Fitting a nanobody to a DUF2187 protein

On the DUF2187 domain-containing protein from Planococcaceae, a loop rich in aspartate runs into a stretch of beta strand where aromatic and charged side chains lie close together. This is the surface our nanobody covers, using its CDR2 and CDR3 loops. All structures and binding effects here are computed, and none is measured.

Target sequence: MEPTKKFRVVYHFGAGVEAISTVEADTPKQAVSGLDADDFREFIGDHNTYYQFKMSEVKMVSVTEVTEDQ

Starting nanobody: EVQLVESGGGLVQAGGSLRLFCAASGFNLSEYAMSWLRQAPGKRREWVALIGLVGRTSYADSVKDRFTISRDNAKNTVSLQMNSLKPEDTAIYFCARVKPGFLSRKEKRIDYWGQGTQVTVSS

Co-folded model of the target and the binder:
């Protein structure tokens, strides 16, 4: 069974303000699927930071595959 | 494997109270927002209550101030305290797990459902 890939998903609010989540998915499209403007997101991100935000406040979403180098 | 098992349903007189429980297994409850929904005979399933990772709650207008959702992450359970019950609260009540990363009342954001427990409120 092939392992599920990890993706770093970054939600950009402008002016350098970001929320960052690492998710498991098979493709980048799958990692960001289902993003409606009226959705609320809630997760614990890097450094145990709690995020809650409405998707309508997000200006851009970027996705980068995470490779295990450690 | 993920399972959600509801209990606590039954027959109750109008004005009475019931407490529903949802036992979660196969996953860590603390990582997910959780929801209760209900379906009355002949009606669409409707959202009832939502609880987030840090305990933020929200409720449908029809149950606000009468129902209270809570979570006990140590016991991996969610509960719904239902007070001042009315005949229109009669329905099958479902415990539901919200997809990771969402805090949403939308049915499309639910990835696992319980089997449901019947609540019947007689006049």
């Amino acid at each position: 069974m092939e392992p599920t890939k990890k993706f770093r998903v970054v939600y950009h609010f402008g002016a350098g303000v970001e929320a960052i989540s690492t998710v498991e998915a098979d493709t980048p499209k799958q990692a960001v699927s289902g993003l409606d403007a009226d959705d609320f997101r809630e997760f614990i991100g890097d450094h145990n930071t709690y995020y809650q935000f409405k998707m309508s406040e997000v200006k851009m979403v970027s996705v980068t595959e995470v490779t295990e180098d450690q | 494997e993920v399972q959600l098992v509801e209990s606590g349903g039954g027959l109750v007189q109008a004005g009475g109270s019931l407490r529903l429980f949802c036992a979660a297994s196969g996953f860590n409850l603390s990582e997910y927002a959780m929801s209760w929904l209900r379906q009355a005979p002949g009606k669409r399933r409707e959202w009832v209550a939502l609880i987030g990772l840090v305990g933020r709650t929200s409720y449908a207008d029809s149950v606000k101030d009468r129902f209270t959702i809570s979570r006990d992450n140590a016991k991996n359970t969610v509960s719904l305290q239902m007070n001042s019950l009315k005949p229109e609260d009669t329905a099958i009540y479902f415990c539901a797990r919200v997809k990771p990363g969402f805090l949403s009342r939308k049915e499309k954001r639910i990835d696992y459902w319980g089997q449901g427990t019947q609540v019947t409120v007689s006049s």

Residues are numbered sequentially along each chain, without an antibody numbering scheme. In the starting model, the nanobody's CDR2 rests near target Glu42, Phe43 and Tyr50. Its CDR3 pairs backbone to backbone with target Phe40 and Glu42, while nanobody Lys106, Lys108 and Arg109 form salt bridges to the acidic loop. Each variant is made from, and compared with, the best design so far, called the parent sequence.

What does L53I do? Nanobody Leu53, in CDR2, lies against target Glu42, Phe43 and Tyr50, and its backbone hydrogen bonds to Glu42.

Result: The variant ranks about the same, and the parent sequence stays. Isoleucine keeps these contacts and also reaches target Ile44, but the two similar hydrophobic side chains seem to serve equally well.

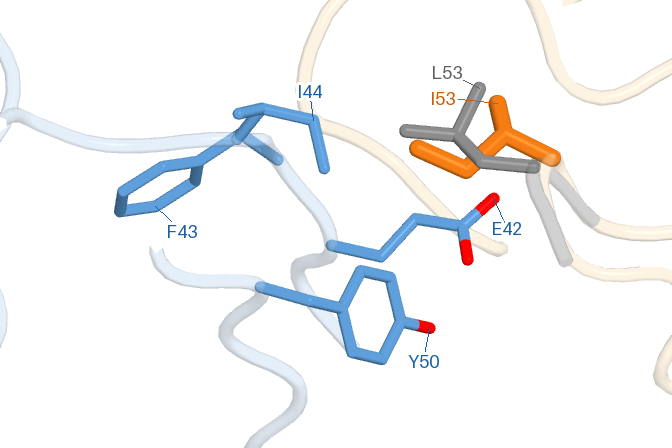
L53I beside target Glu42, Phe43, Ile44 and Tyr50, with the old side chain gray, the new one orange and target residues blue. In every panel, a dashed line is a polar contact in that particular model; the description keeps to bonds found in a majority of the models.

How about L53Y? This puts an aromatic ring where the same leucine meets target Glu42, Phe43 and Tyr50.

Result: It is predicted to bind more weakly and is dropped. No reliable bound arrangement emerges, so it is only an inference that tyrosine is too bulky here.

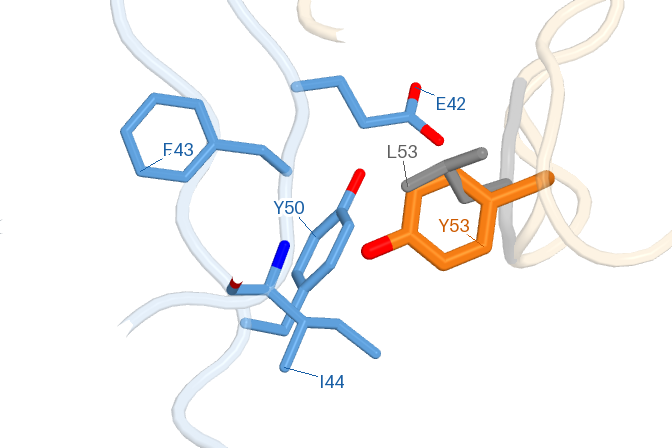
L53Y with target Glu42, Phe43, Ile44 and Tyr50.

What happens next door with G52S? Nanobody Gly52 has no side chain and only grazes target Glu42.

Result: The swap is expected to enhance affinity and joins the parent sequence. Ser52 brushes target Glu42 and Tyr50. Elsewhere, nanobody Phe102 gains contact with target Gly34, while hydrogen bonds from nanobody Arg56 to target Gln52 and from nanobody Arg109 to the Gly34 backbone disappear. These shifts do not clearly explain the gain.

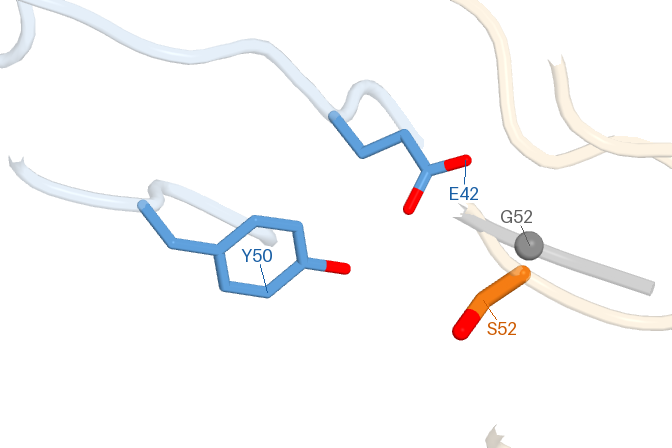
G52S near target Glu42 and Tyr50.

How does L53I fare together with G101E? Nanobody Leu53 now touches target Glu42 and Tyr50. Gly101, in CDR3, uses its backbone to hydrogen bond with target Arg41 and Glu42.

Result: The pair is predicted to bind more tightly, and both swaps are kept. Ile53 adds contacts with target Phe43 and Ile44. Glu101 retains the backbone bonds, forms a salt bridge with target Arg41, hydrogen bonds to Ser21 and leans on Phe43. Since L53I alone makes little difference in the starting design, the acid meeting a positive charge is the likelier source of the gain.

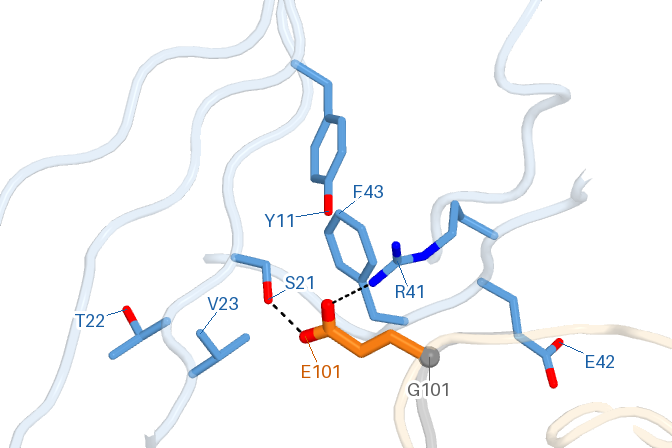
G101E among target Ser21, Arg41, Glu42 and Phe43.

What comes of combining F102L and L103I in CDR3? Nanobody Phe102 sits against target Gly34, Asp39 and Arg41. Nanobody Leu103 touches target Phe40, Glu42 and Gln52 and shares a backbone hydrogen bond with Phe40.

Result: This variant ranks far lower and is set aside. Both swaps preserve hydrophobic character, yet the model cannot place the nanobody with confidence. Shape may matter at either position or both.

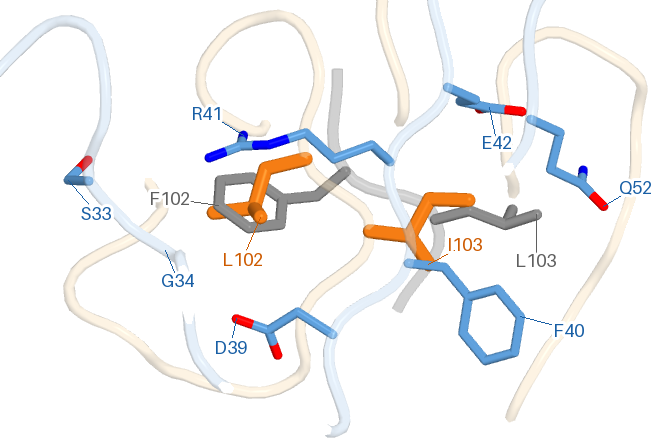
F102L and L103I with target Gly34, Asp39, Phe40, Arg41, Glu42 and Gln52.

And F102K by itself? A flexible, positively charged chain replaces the nanobody ring that contacts target Gly34, Asp39 and Arg41.

Result: Predicted binding is far worse, with no dependable pose, so Phe102 stays. This single swap points to the phenylalanine's importance. Lysine probably cannot reproduce its flat surface, and its charge may sit poorly beside target Arg41.

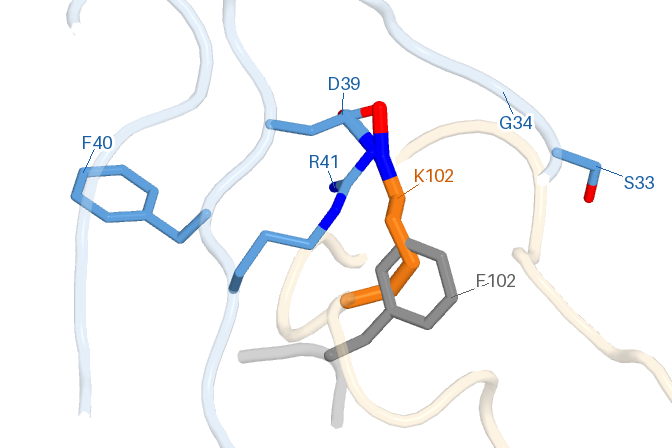
F102K near target Gly34, Asp39 and Arg41.

What if both positions turn polar, with F102T and L103E? In the parent sequence, Phe102 meets target Gly34, Asp39 and Arg41, and Leu103 meets target Phe40, Glu42 and Gln52.

Result: The pair is expected to reduce affinity sharply and is not kept. Its contacts are uncertain. Losing the ring could be enough, though an acid near target Glu42 might add repulsion.

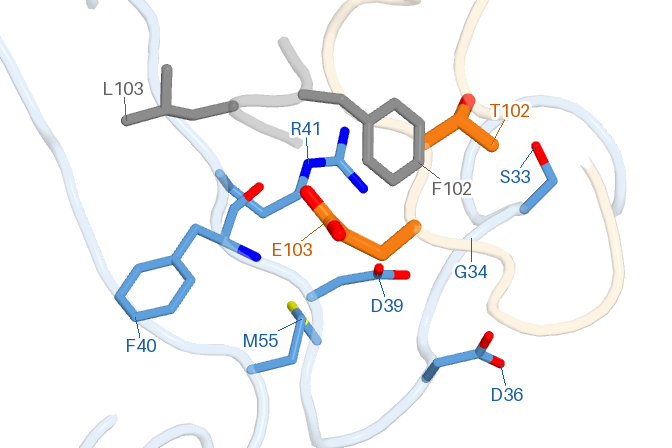
F102T and L103E laid onto the parent's pose, near target Gly34, Asp39, Phe40 and Arg41.

Where do V54L and R109H lead? Nanobody Val54 rests on target Tyr50, and nanobody Arg109 forms salt bridges with target Asp36 and Asp39.

Result: The variant is predicted to bind much more weakly, leaving the parent sequence unchanged. Leu54 still touches Tyr50, but His109 trades both salt bridges for a hydrogen bond to the target's Gly34 backbone. Nanobody Ile53 also loses target Ile44, and nanobody Phe102 loses target Asp39. Letting go of the aspartates is a plausible cause, though V54L may contribute.

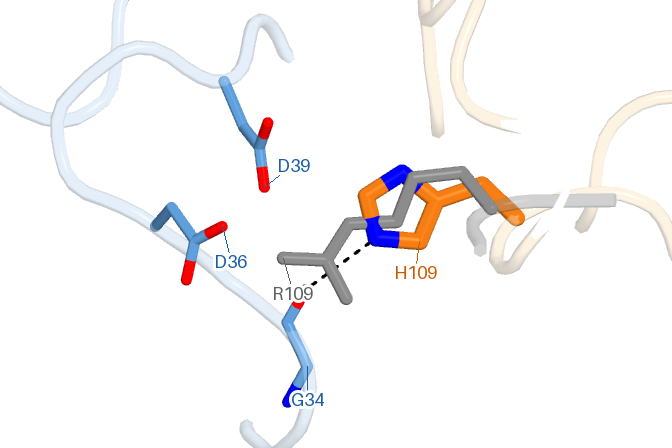
R109H beside target Gly34, Asp36 and Asp39.

What is the effect of E101Y with L103I? The side chain of nanobody Glu101 engages target Ser21, Arg41 and Phe43, while nanobody Leu103 lies along target Phe40, Glu42 and Gln52.

Result: Far lower in rank, this variant is discarded, and its placement on the target is unresolved. Tyrosine cannot form the salt bridge to Arg41, but L103I also appears in an earlier unfavorable pair, so either swap could be responsible.

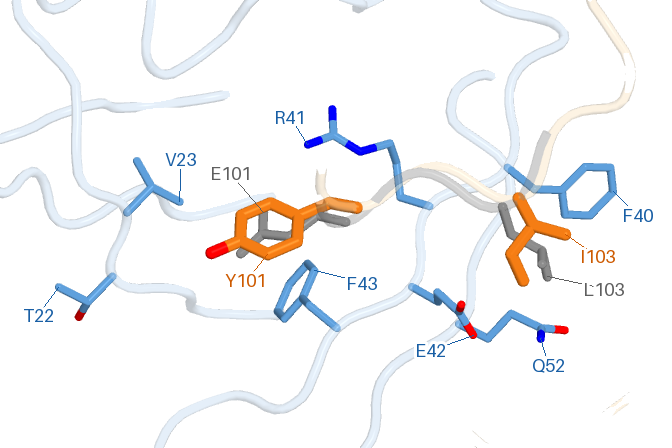
E101Y and L103I with target Phe40, Arg41, Glu42, Phe43 and Gln52.

What does E101V do alone? It puts a short, branched hydrophobic group in place of the nanobody glutamate that bonds to target Ser21 and Arg41.

Result: The nanobody is predicted to bind far worse, without a trustworthy pose, and Glu101 remains. Valine can make neither side-chain bond. Glycine lacks them too and still gives a defined complex, so valine's branching may also disturb the backbone pairing with target Glu42.

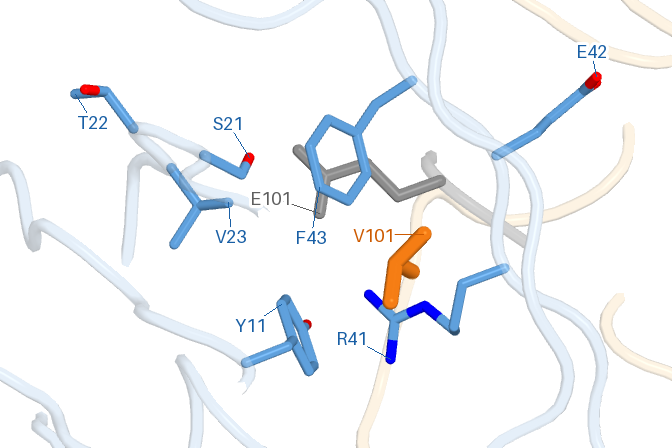
E101V laid onto the parent's pose, among target Ser21, Arg41, Glu42 and Phe43.

How do R56S and R109Y work together? Nanobody Arg56 has no lasting target contact at this stage, while nanobody Arg109 pairs its charge with target Asp36 and Asp39.

Result: The variant is predicted to bind better and becomes the parent sequence. Ser56 forms no stable contact. Tyr109 hydrogen bonds to both aspartates and to the backbone of target Gly34 and Asp36, and it nestles against Gly34, Leu35 and Asp39. Nanobody Ser104 gains a hydrogen bond to Asp39, and nanobody Lys106 presses against that residue as Phe102 loses touch with it. Nanobody Glu101 exchanges its backbone bond to target Arg41 for close packing. Tyrosine's bonds and broad ring plausibly make up for the lost salt bridges, but the two swaps' contributions cannot be separated.

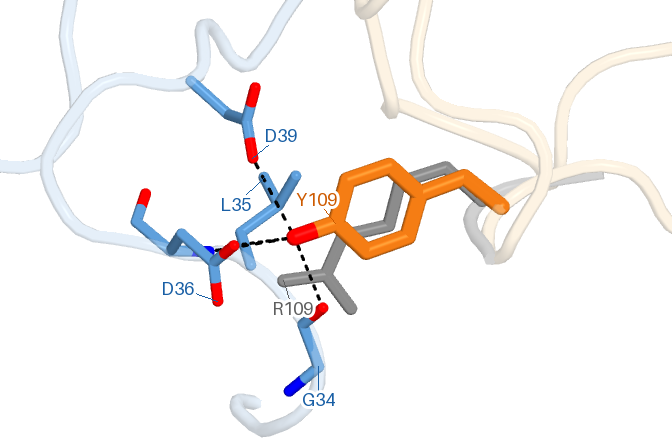
R109Y with target Gly34, Leu35, Asp36 and Asp39.

What follows from F102V with Y109R? Nanobody Phe102 now contacts target Gly34, Leu35 and Arg41, and nanobody Tyr109 lies along the acidic loop, bonded to target Asp36 and Asp39.

Result: Affinity is expected to fall steeply, so neither swap is adopted. The model gives no firm contacts to inspect. Arginine at 109 is compatible with earlier complexes, which makes loss of the Phe102 ring the stronger suspect.

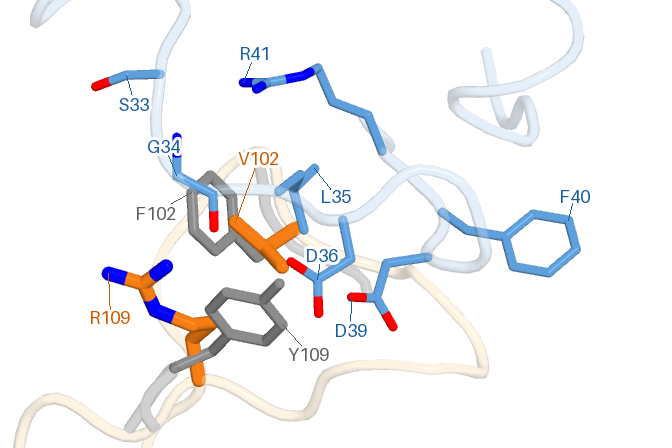
F102V and Y109R laid onto the parent's pose, near target Gly34, Leu35, Asp36, Asp39 and Arg41.

What about V54N and K106A? Nanobody Val54 touches target Tyr50, and nanobody Lys106 forms salt bridges with target Asp36, Asp38 and Asp39.

Result: The pair ranks far lower and is left behind, with no convincing bound structure. Alanine removes a positive charge from an acidic cluster, and asparagine makes a hydrophobic contact polar. Either could account for the drop.

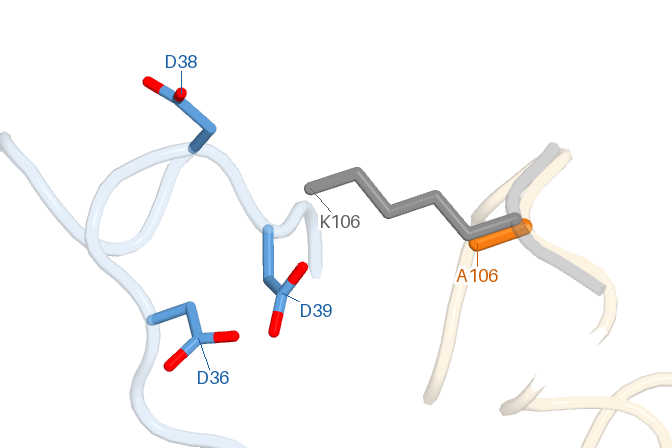
K106A beside target Asp36, Asp38 and Asp39.

How does CDR2 respond to S52Y and I53Y? Nanobody Ser52 lightly contacts target Glu42 and Tyr50, and nanobody Ile53 fits against target Glu42, Phe43, Ile44 and Tyr50.

Result: Much weaker binding is predicted, and the parent sequence stands. The geometry is uncertain, but two adjacent rings may crowd the site, in line with L53Y.

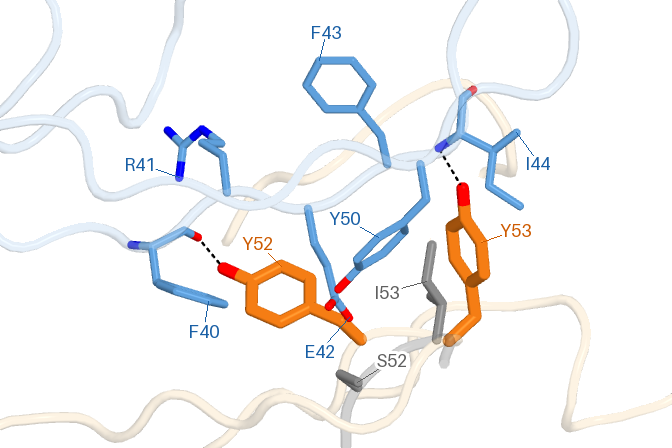
S52Y and I53Y with target Glu42, Phe43, Ile44 and Tyr50.

What changes with I53E? An acid replaces the nanobody isoleucine that lies against target Glu42, Phe43, Ile44 and Tyr50.

Result: This swap is expected to reduce affinity greatly and is rejected. No clear pose is found. A carboxylate probably suits neither the hydrophobic neighbors nor the like charge of Glu42.

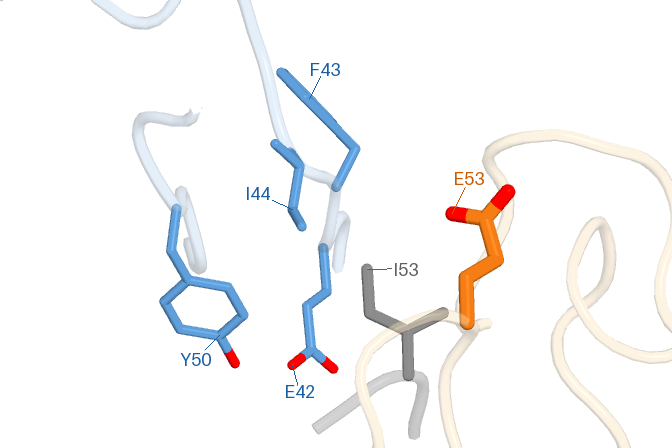
I53E among target Glu42, Phe43, Ile44 and Tyr50.

What does S58E do? Nanobody Ser58, also in CDR2, makes no consistent contact with the target.

Result: The variant ranks higher, and the swap is kept. Glu58 has no regular partner on the target either, so the contacts do not explain the improvement.

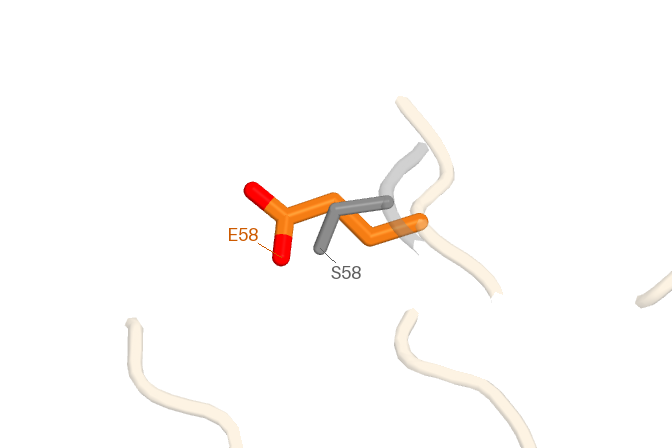
S58E, with no target residue close enough to draw.

The best design overall carries G52S, L53I, R56S, S58E, G101E and R109Y. It ranks far higher than the starting nanobody, and its interface is predicted with confidence.

Final nanobody: EVQLVESGGGLVQAGGSLRLFCAASGFNLSEYAMSWLRQAPGKRREWVALISIVGSTEYADSVKDRFTISRDNAKNTVSLQMNSLKPEDTAIYFCARVKPEFLSRKEKYIDYWGQGTQVTVSS

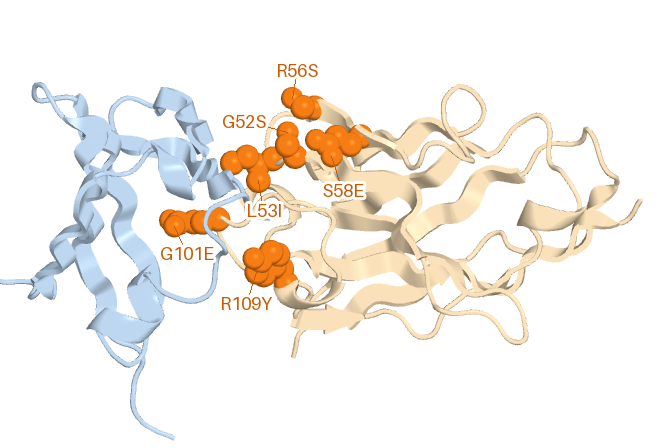
The whole final complex, with the target pale blue, the nanobody pale orange and side chains that differ from the start as orange spheres.

So what does this target want from a binder? Along its strands, the predictions favor a medium-sized aliphatic side chain, isoleucine or leucine, at nanobody position 53, facing target Phe43 and Tyr50. They favor glutamate at nanobody 101 to meet target Arg41 and Ser21, and phenylalanine at 102, with the CDR3 backbone paired to target Phe40 and Glu42. The nanobody's hydrophobic Val54 and Leu103 look worth keeping, though they are only ever changed alongside other residues.

At the acidic loop, the favored design offers positive charges from Lys106 and Lys108 and hydrogen bonds from Ser104 and Tyr109, with the tyrosine also supplying a packing surface. Nanobody Ser52 and Glu58 improve predicted binding for reasons the contacts leave open. The predictions argue against tyrosine or an acid at 53, valine at 101 and giving up the ring at 102. More tentatively, they discourage swaps at 106 or 109 that abandon the target's aspartates.